# Editing a nanobody against a HicB family protein

The target was a HicB family protein from Methanobacteriales.

Target sequence: MQIKLELPIEITQEDEIVMAICPIFNVGSQGNTENEALDNAREALEIYLEDKDIQRQNIDKIFKYAVSFIFTDKKRKIIDDLNHPEHQVELDVEFNAFSETSNPVIA

Starting nanobody, numbered sequentially along the chain: QVQLQESGGGLVQPGGSLTLSCAASGYTEGIFVMGWFRQAPGKENEGVAAIFVSDDDPTYADSVKGRFTISRDNAKDTVYLRMNSLKPEDTAIYYCASFGYFASGYEFAIFWGQGTQVTVSS

A model of the two together, with the target as the first chain:
Amino acid sequence: MQIKLELPIEITQEDEIVMAICPIFNVGSQGNTENEALDNAREALEIYLEDKDIQRQNIDKIFKYAVSFIFTDKKRKIIDDLNHPEHQVELDVEFNAFSETSNPVIA
Amino acid sequence: QVQLQESGGGLVQPGGSLTLSCAASGYTEGIFVMGWFRQAPGKENEGVAAIFVSDDDPTYADSVKGRFTISRDNAKDTVYLRMNSLKPEDTAIYYCASFGYFASGYEFAIFWGQGTQVTVSS
């Protein structure tokens, strides 16, 4: 099962280096431009969240930032939680998951 | 394994109220989200409300926000949906769902209850 996440990124500049950090998982990266730093942070987050132990330990946080998983037409409340973040990244996370029911639902 | 038992559905007039209950049994320690979905005649299944087990953080569909309240009883592994100001468009089968990991491993499952009918009509 693949889940799309939308995660906030905090950008800071120190001299000629741009730092991009996701405050939700405290994972980030850097680059020479904002776009480079954001792309590198997205890749670092993808690698971090591929770990199955990390997934299980953080599953509630992951689902809180999942785009349209529980509500098909609703974005996550990322803006409410972080007072309108200026930057964010989208990434996909692969889970080992399936649907099982005591009553089958054909819908 | 998780079993879910819904109750509390019925027939109610517009503007009325109902409270749905969902009791979870079996291996409930792996549950990280519980919630309610509904399916109206001729429509797709849609999420209504969900609550995160770790901090009791609720979330709602826009169509029910302000009218419905989801809550959880930690001691009973039970989730409630209090529905106020009911409208005919709330008529549906309401399903409880749980999202949970198994006791070991890295697989989670979505378990569904049998559904309970809510009919809002004069």

All structures and binding outcomes here were predicted by computation, and none was measured.

## F32→L, F52→W and I110→K

The first mutant combined F32→L in CDR1, F52→W in CDR2 and I110→K in CDR3, and its predicted binding was far weaker than that of the baseline, the starting nanobody. Binder F32 had rested on target I59 and F63, and binder F52 on target D60, F63 and K64. Binder I110 had formed backbone-to-backbone hydrogen bonds with target F98 and E100. The mutant could not be placed reliably on the target, leaving no new contacts to show which edit was responsible. None was kept.

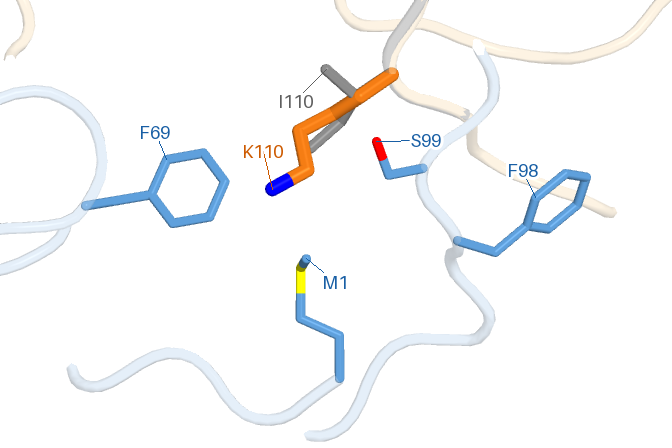
I110→K overlaid on the baseline pose near target M1, F69, F98 and S99, with the old side chain gray, the new one orange and target residues blue. In every panel, a dashed line is a polar contact in that particular model; a bond that most other predictions lack is treated as absent in the text.

## I110→K

On its own, I110→K was predicted to diminish binding greatly, and it was discarded. Lysine can make the same backbone bonds to target F98 and E100 as isoleucine, yet no dependable complex emerged. The side chain therefore seemed to matter, perhaps because β-branched residues such as isoleucine favor the extended shape needed to pair with a strand.

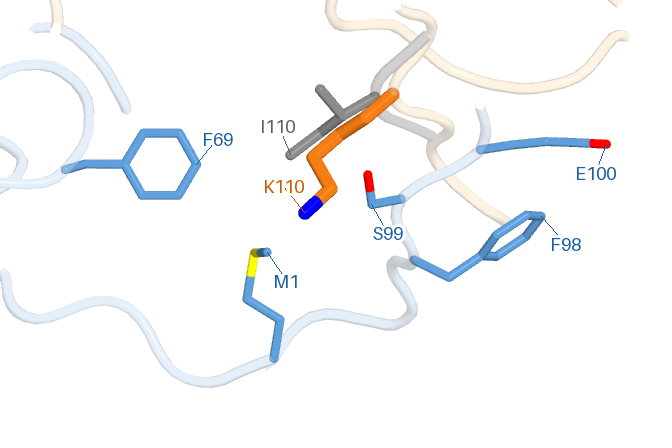
I110→K overlaid on the baseline pose, with target M1, F69, F98, S99 and E100.

## I110→N

With I110→N at the same CDR3 position, the mutant was far inferior by the score and was dropped. Its position on the target was uncertain, so the pairing with target F98 and E100 could not be confirmed. Asparagine is neutral, which suggested that lysine's charge had not been the whole problem. Both replacements gave up a branched, nonpolar side chain.

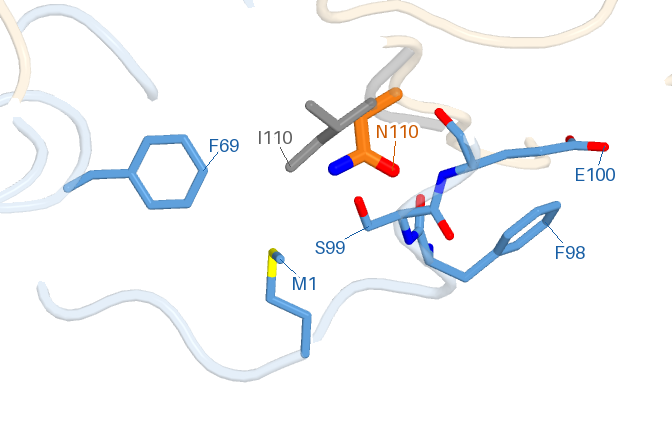
I110→N laid onto the baseline pose beside target M1, F69, F98, S99 and E100.

## I110→W

The modelled interface deteriorated sharply with I110→W as well. Tryptophan is largely hydrophobic, but it too gave no trustworthy arrangement along the target strand. Taken together, the charged, polar and bulky replacements suggested that this site depended on isoleucine's compact, branched shape. The baseline kept I110.

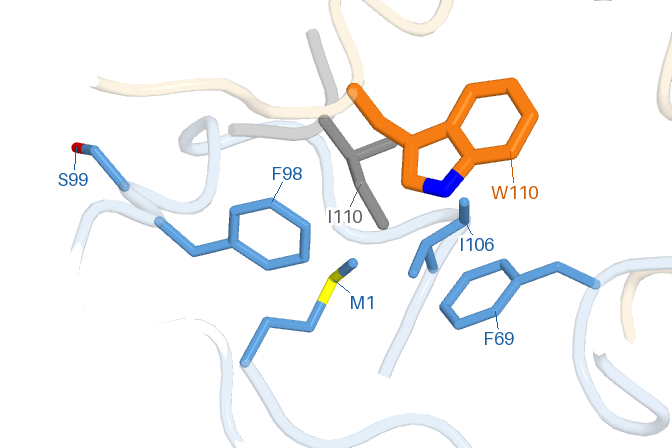
I110→W with target M1, F69, F98, S99 and I106.

## F99→L

The CDR3 edit F99→L made predicted binding much weaker and was rejected. Binder F99 had nestled against target F63 and F69 in an aromatic cluster, whereas the mutant had no well-defined binding mode. Leucine preserves hydrophobicity but lacks the broad, flat ring, which may have been needed to reach both partners.

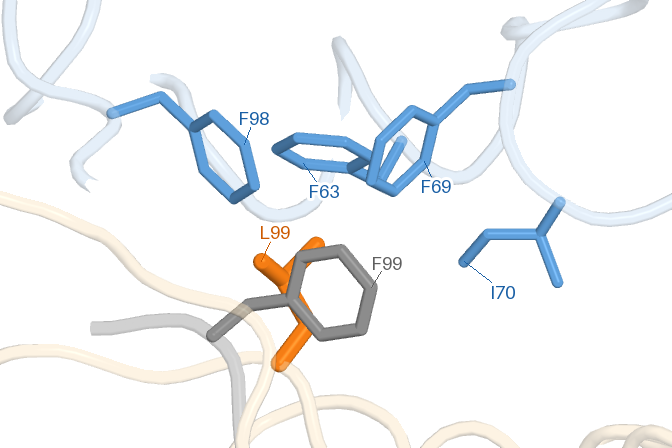
F99→L among target F63, F69, I70 and F98.

## F32→L, Y101→F and Y106→D

A mutant carrying F32→L in CDR1 with Y101→F and Y106→D in CDR3 was far inferior by the score. Binder Y101 had lain against target R56 and I59, while binder Y106 had touched target K52 and D53 and hydrogen-bonded to the latter. An aspartate there might have repelled target D53, but the complex was too uncertain to check this or to separate it from the other edits. The baseline stood.

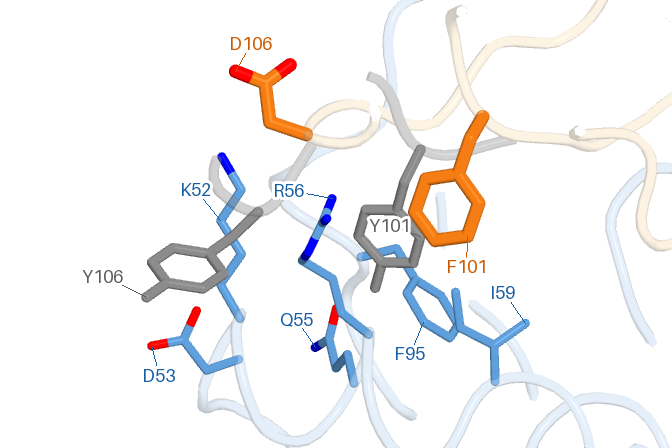
Y101→F and Y106→D with target K52, D53, Q55, R56, I59 and F95.

## F32→L

Tested alone, F32→L was predicted to diminish binding severely. The binder's ring had covered I59 and F63 on a target helix, and with leucine the nanobody found no convincing placement. The smaller side chain probably filled this hydrophobic patch less well. The edit was discarded, and it could have been enough to undermine both earlier combinations that contained it.

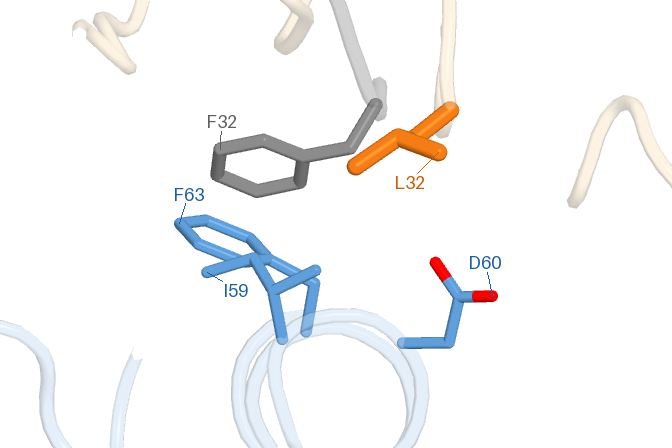
F32→L beside target I59, D60 and F63.

## V33→I, F52→L and S104→A

Predicted binding was far weaker after V33→I, F52→L and S104→A, one edit in each CDR. Binder V33 had only grazed target I70, as binder S104 had target R56, whereas binder F52 had sat against target D60, F63 and K64. Losing that ring was a plausible cause, although no edit was isolated and the new contacts could not be determined. All three were set aside.

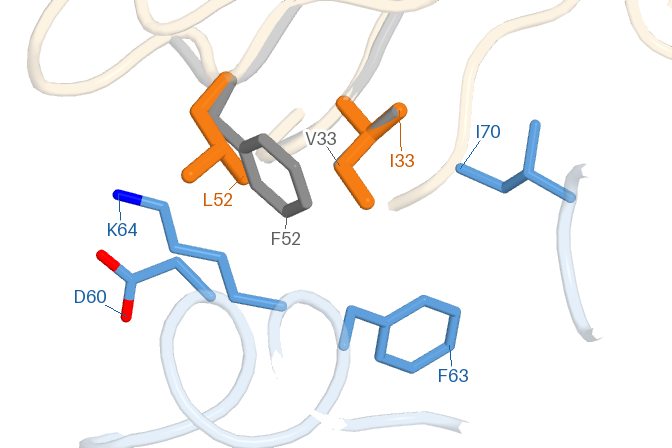
F52→L and V33→I overlaid on the baseline pose, with target D60, F63, K64 and I70.

## F111→R

At the end of CDR3, F111→R caused the modelled interface to deteriorate greatly and was not retained. Binder F111 had leaned on target E100. Arginine might look like a natural partner for glutamate, but no credible complex resulted. A possible salt bridge was apparently a poor substitute for the packing of the ring.

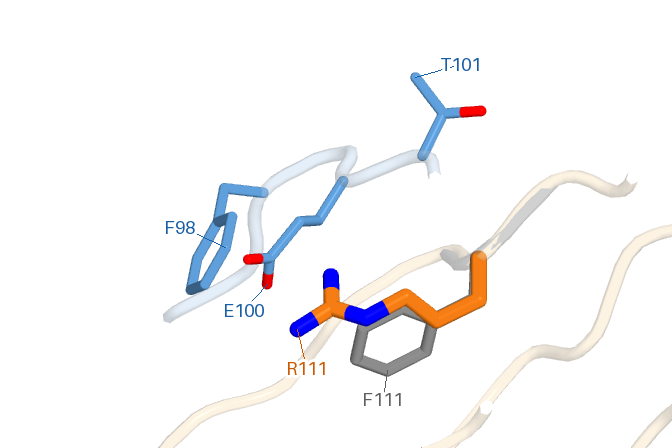
F111→R laid onto the baseline pose near target F98, E100 and T101.

## F99→M, F102→Q and F108→I

Together, the CDR3 edits F99→M, F102→Q and F108→I were far inferior by the score and were dropped. Binder F99 had contacted target F63 and F69, binder F102 had met target F98, and binder F108 had lodged among target M1, F63, F95 and A97. Removing three rings at once may have stripped away too much packing. With the mutant's placement unresolved, no single edit could be blamed.

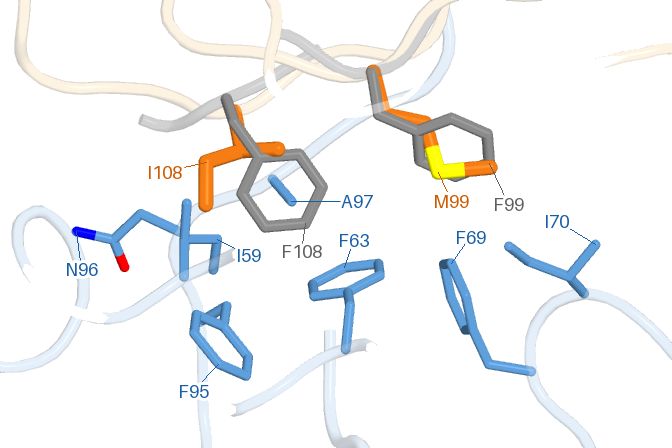
F108→I and F99→M overlaid on the baseline pose, with target I59, F63, F69, I70, F95, N96 and A97.

## S104→P

The edit S104→P was predicted to diminish binding sharply, so serine stayed. Binder S104 had merely brushed target R56, and the mutant gave no reliable contacts, so packing did not explain the loss. Proline restricts the backbone and may have distorted the CDR3 turn, where binder F102 and G105 had both made backbone hydrogen bonds to target R56.

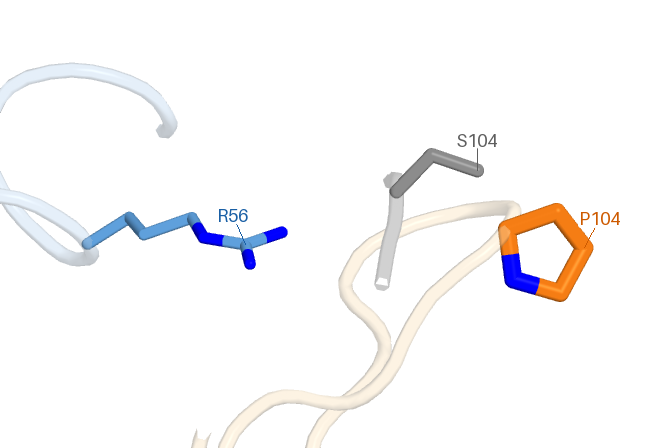
S104→P laid onto the baseline pose next to target R56.

## D57→G

In CDR2, D57→G left predicted binding much weaker and was rejected. Binder D57 had lain against target K64 and formed a salt bridge with it, while the mutant lacked a clear binding mode. Glycine removes the negative charge and loosens the backbone, and either effect could have contributed.

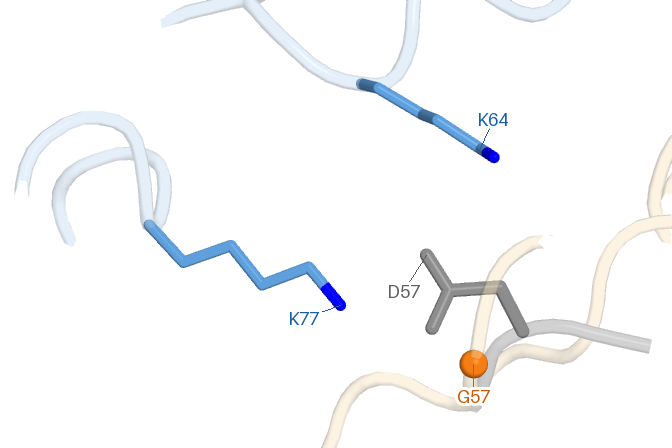
D57→G overlaid on the baseline pose, with target K64 and K77.

## T59→P, G105→S and Y106→N

The modelled interface deteriorated with T59→P in CDR2 plus G105→S and Y106→N in CDR3. The nanobody shifted, and binder P59 met target T72 and K74 where threonine had met F71. Binder S105 made no persistent contact in place of glycine's backbone bond to target R56. Binder N106 made a backbone hydrogen bond to target K52 but lost tyrosine's packing and its bond to target D53.

Elsewhere, binder F37 gained target F71, and binder F99 gained target M1 and F95. However, binder F32, F52 and S54 lost their contacts with target F63, K64 and D60, respectively. The gains seemingly did not repay a looser hold on the helical face, and the baseline was unchanged.

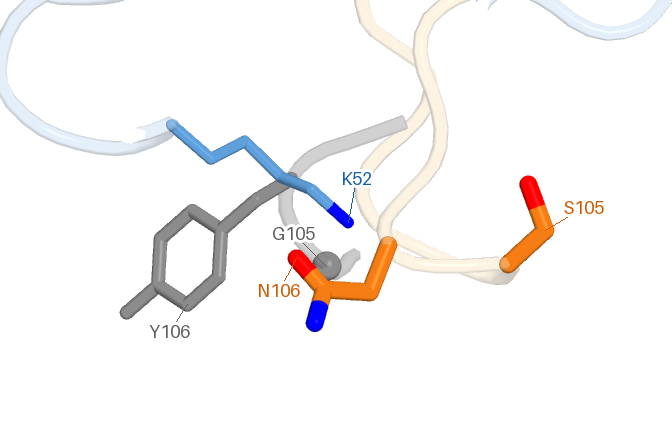
Y106→N and G105→S near target K52, with the old binder laid onto the new pose.

## D56→G, Y101→F and F111→Y

Combining D56→G in CDR2 with Y101→F and F111→Y in CDR3 gave a mutant far inferior by the score. Binder position 56 had no lasting contact before or after, and binder F101 still lay against target R56 and I59. Binder Y111, however, lost the packing on target E100. The nanobody also moved, breaking the backbone bonds from binder F102 to target R56 and from binder F108 to target N96. This suggested that CDR3 had been partly unseated, though the responsible edit was unclear. None was carried forward.

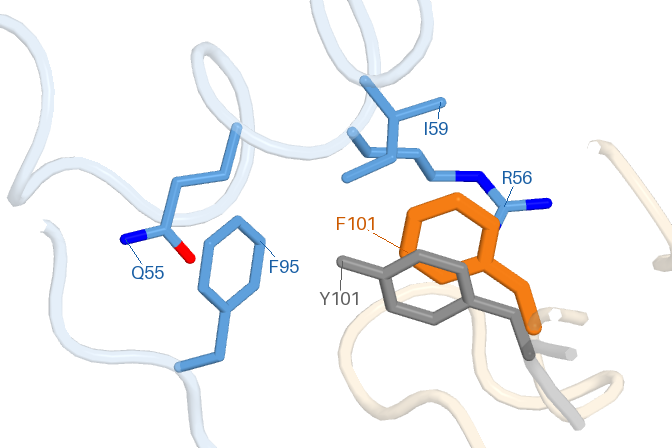
Y101→F with target Q55, R56, I59 and F95.

## P58→L

Predicted binding became far weaker with the CDR2 edit P58→L, which was discarded. Binder P58 had made no consistent contact with the target, and the mutant could not be positioned with confidence. The contacts thus offered no explanation, although an indirect effect of leucine on the loop was possible.

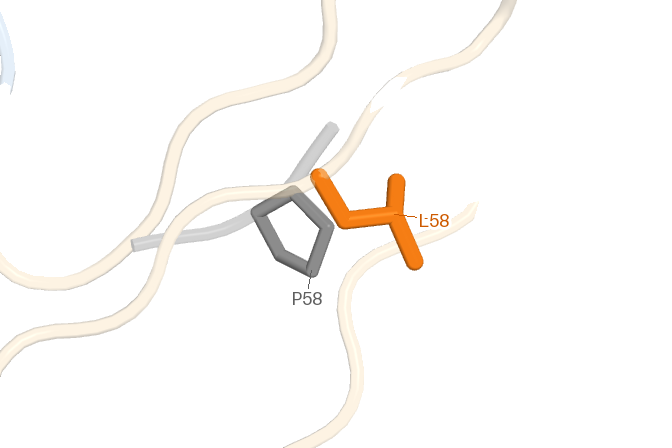
P58→L, with no target residue close enough to be drawn.

## S54→N, P58→M and F99→G

The edits S54→N and P58→M in CDR2, with F99→G in CDR3, were predicted to diminish binding greatly. Binder S54 had hydrogen-bonded to target D60, and binder F99 had filled the space beside target F63 and F69. Glycine would probably have left a cavity there, consistent with the result for F99→L. The complex was too poorly defined to apportion the loss, and the baseline remained.

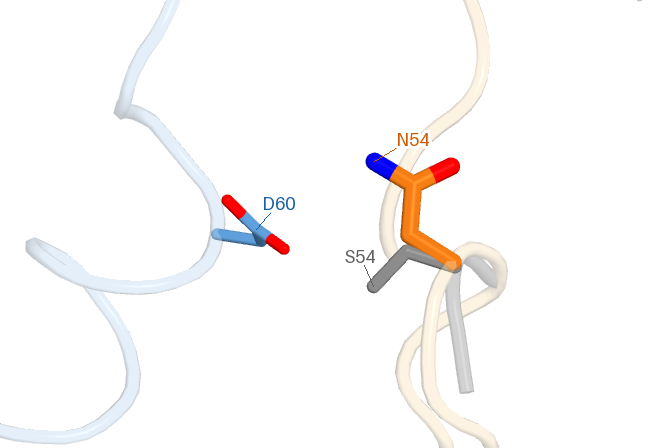
S54→N overlaid on the baseline pose beside target D60.

## P58→K, F102→Y and F108→L

With P58→K in CDR2 and F102→Y and F108→L in CDR3, predicted binding was stronger, and this mutant became the baseline. Binder K58, like proline, had no stable target contact. Binder Y102 kept the backbone bond to target R56 but no longer rested on target F98. Binder L108 preserved both the packing against target M1, F63, F95 and A97 and the backbone pairing with target N96 and F98.

Nearby, binder E107 gained contact with target A97, and binder F111 with target F98, so CDR3 may have settled more closely along the strand. No edit could take individual credit, but in this combination neither the proline at 58 nor the ring at 108 was essential.

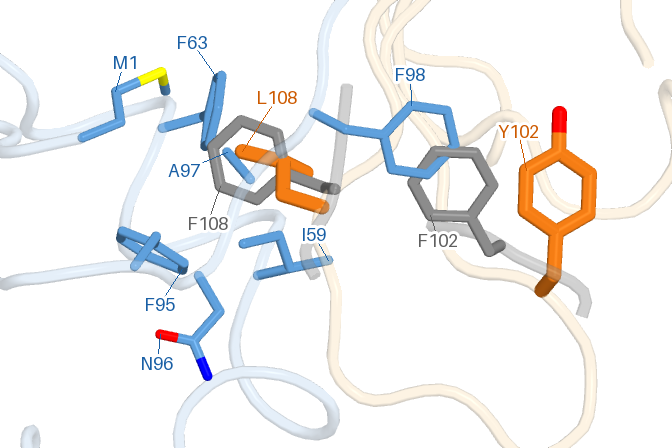
F108→L and F102→Y with target M1, I59, F63, F95, N96, A97 and F98.

## A50→M

Added to the new baseline, the CDR2 edit A50→M was predicted to boost binding, and it was carried forward. Binder A50 had touched target F69, whereas the longer, flexible methionine reached target I78 as the nanobody shifted. Binder framework residues N45 and G47 gained backbone-to-backbone hydrogen bonds with target K77, and N45 also settled against target R76. Binder L108 lost contact with target F95. The new hydrophobic contact and the pairing with another target strand apparently outweighed that loss.

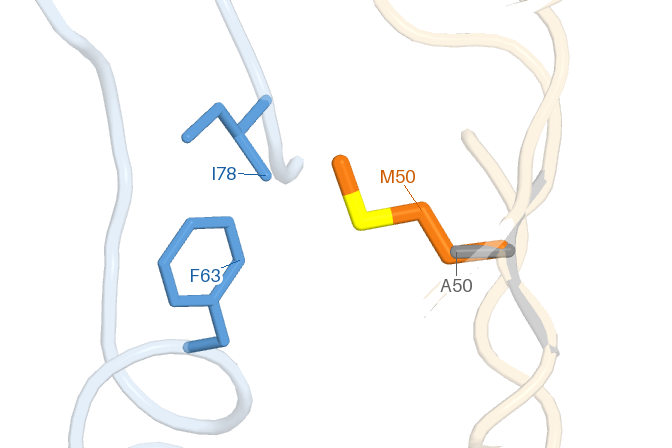
A50→M near target F63 and I78, with the old binder laid onto the new pose.

## E107→K

The CDR3 edit E107→K made the modelled interface deteriorate severely and was not kept. Binder E107 had lain along target A97 and F98, and the lysine mutant yielded no dependable complex. The glutamate had formed no salt bridge with the target, so the contacts did not readily explain the size of the loss. Reversing the charge may have disturbed the loop or its electrostatic surroundings.

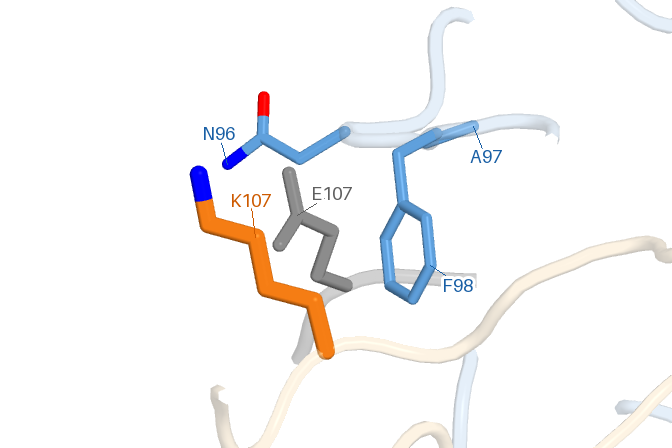
E107→K overlaid on the baseline pose, with target N96, A97 and F98.

## The design with A50→M, P58→K, F102→Y and F108→L

The best design carried these four edits and was far superior to the starting nanobody by the score. Its interface was predicted with moderate confidence.

Final sequence: QVQLQESGGGLVQPGGSLTLSCAASGYTEGIFVMGWFRQAPGKENEGVAMIFVSDDDKTYADSVKGRFTISRDNAKDTVYLRMNSLKPEDTAIYYCASFGYYASGYELAIFWGQGTQVTVSS

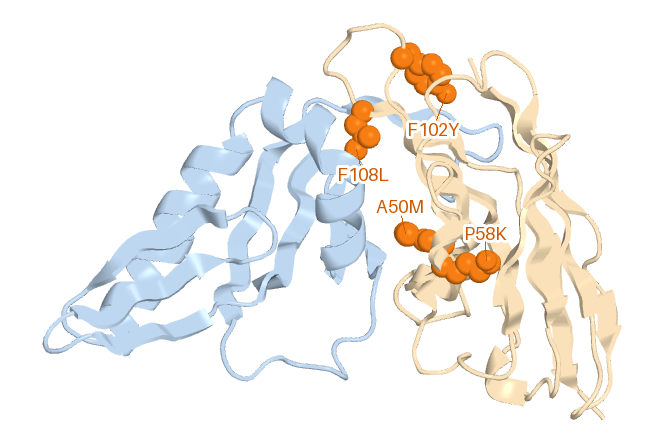
The whole final complex, with the target pale blue, the binder pale orange and side chains that differ from the start as orange spheres.

## What the predictions favored for this target

Along the target strand from N96 to E100, the predictions favored backbone pairing by an extended CDR3 with well-fitted hydrophobic side chains. Binder position 110 preferred isoleucine to lysine, asparagine or tryptophan, position 108 accommodated leucine or phenylalanine, and position 111 preferred phenylalanine to arginine. Framework W112 continued the pairing.

Around the target's helical face, they favored aromatic packing bordered by polar partners. Binder F32, F52 and F99 surrounded target F63, and binder Y101 covered target R56 and I59. At the edges, binder D55 and D57 paired with target K64, while binder S54 and Y106 hydrogen-bonded to target D60 and D53, respectively. The one gain traced to a single edit came from a longer nonpolar side chain at binder position 50, which reached target I78 as the framework paired with target K77.

The predictions argued against shrinking binder F32 or F99 to leucine, replacing D57 with glycine, or reversing the charge of E107. They also disfavored proline at binder position 104 and leucine at 58, so a position with little direct contact was not necessarily free to change.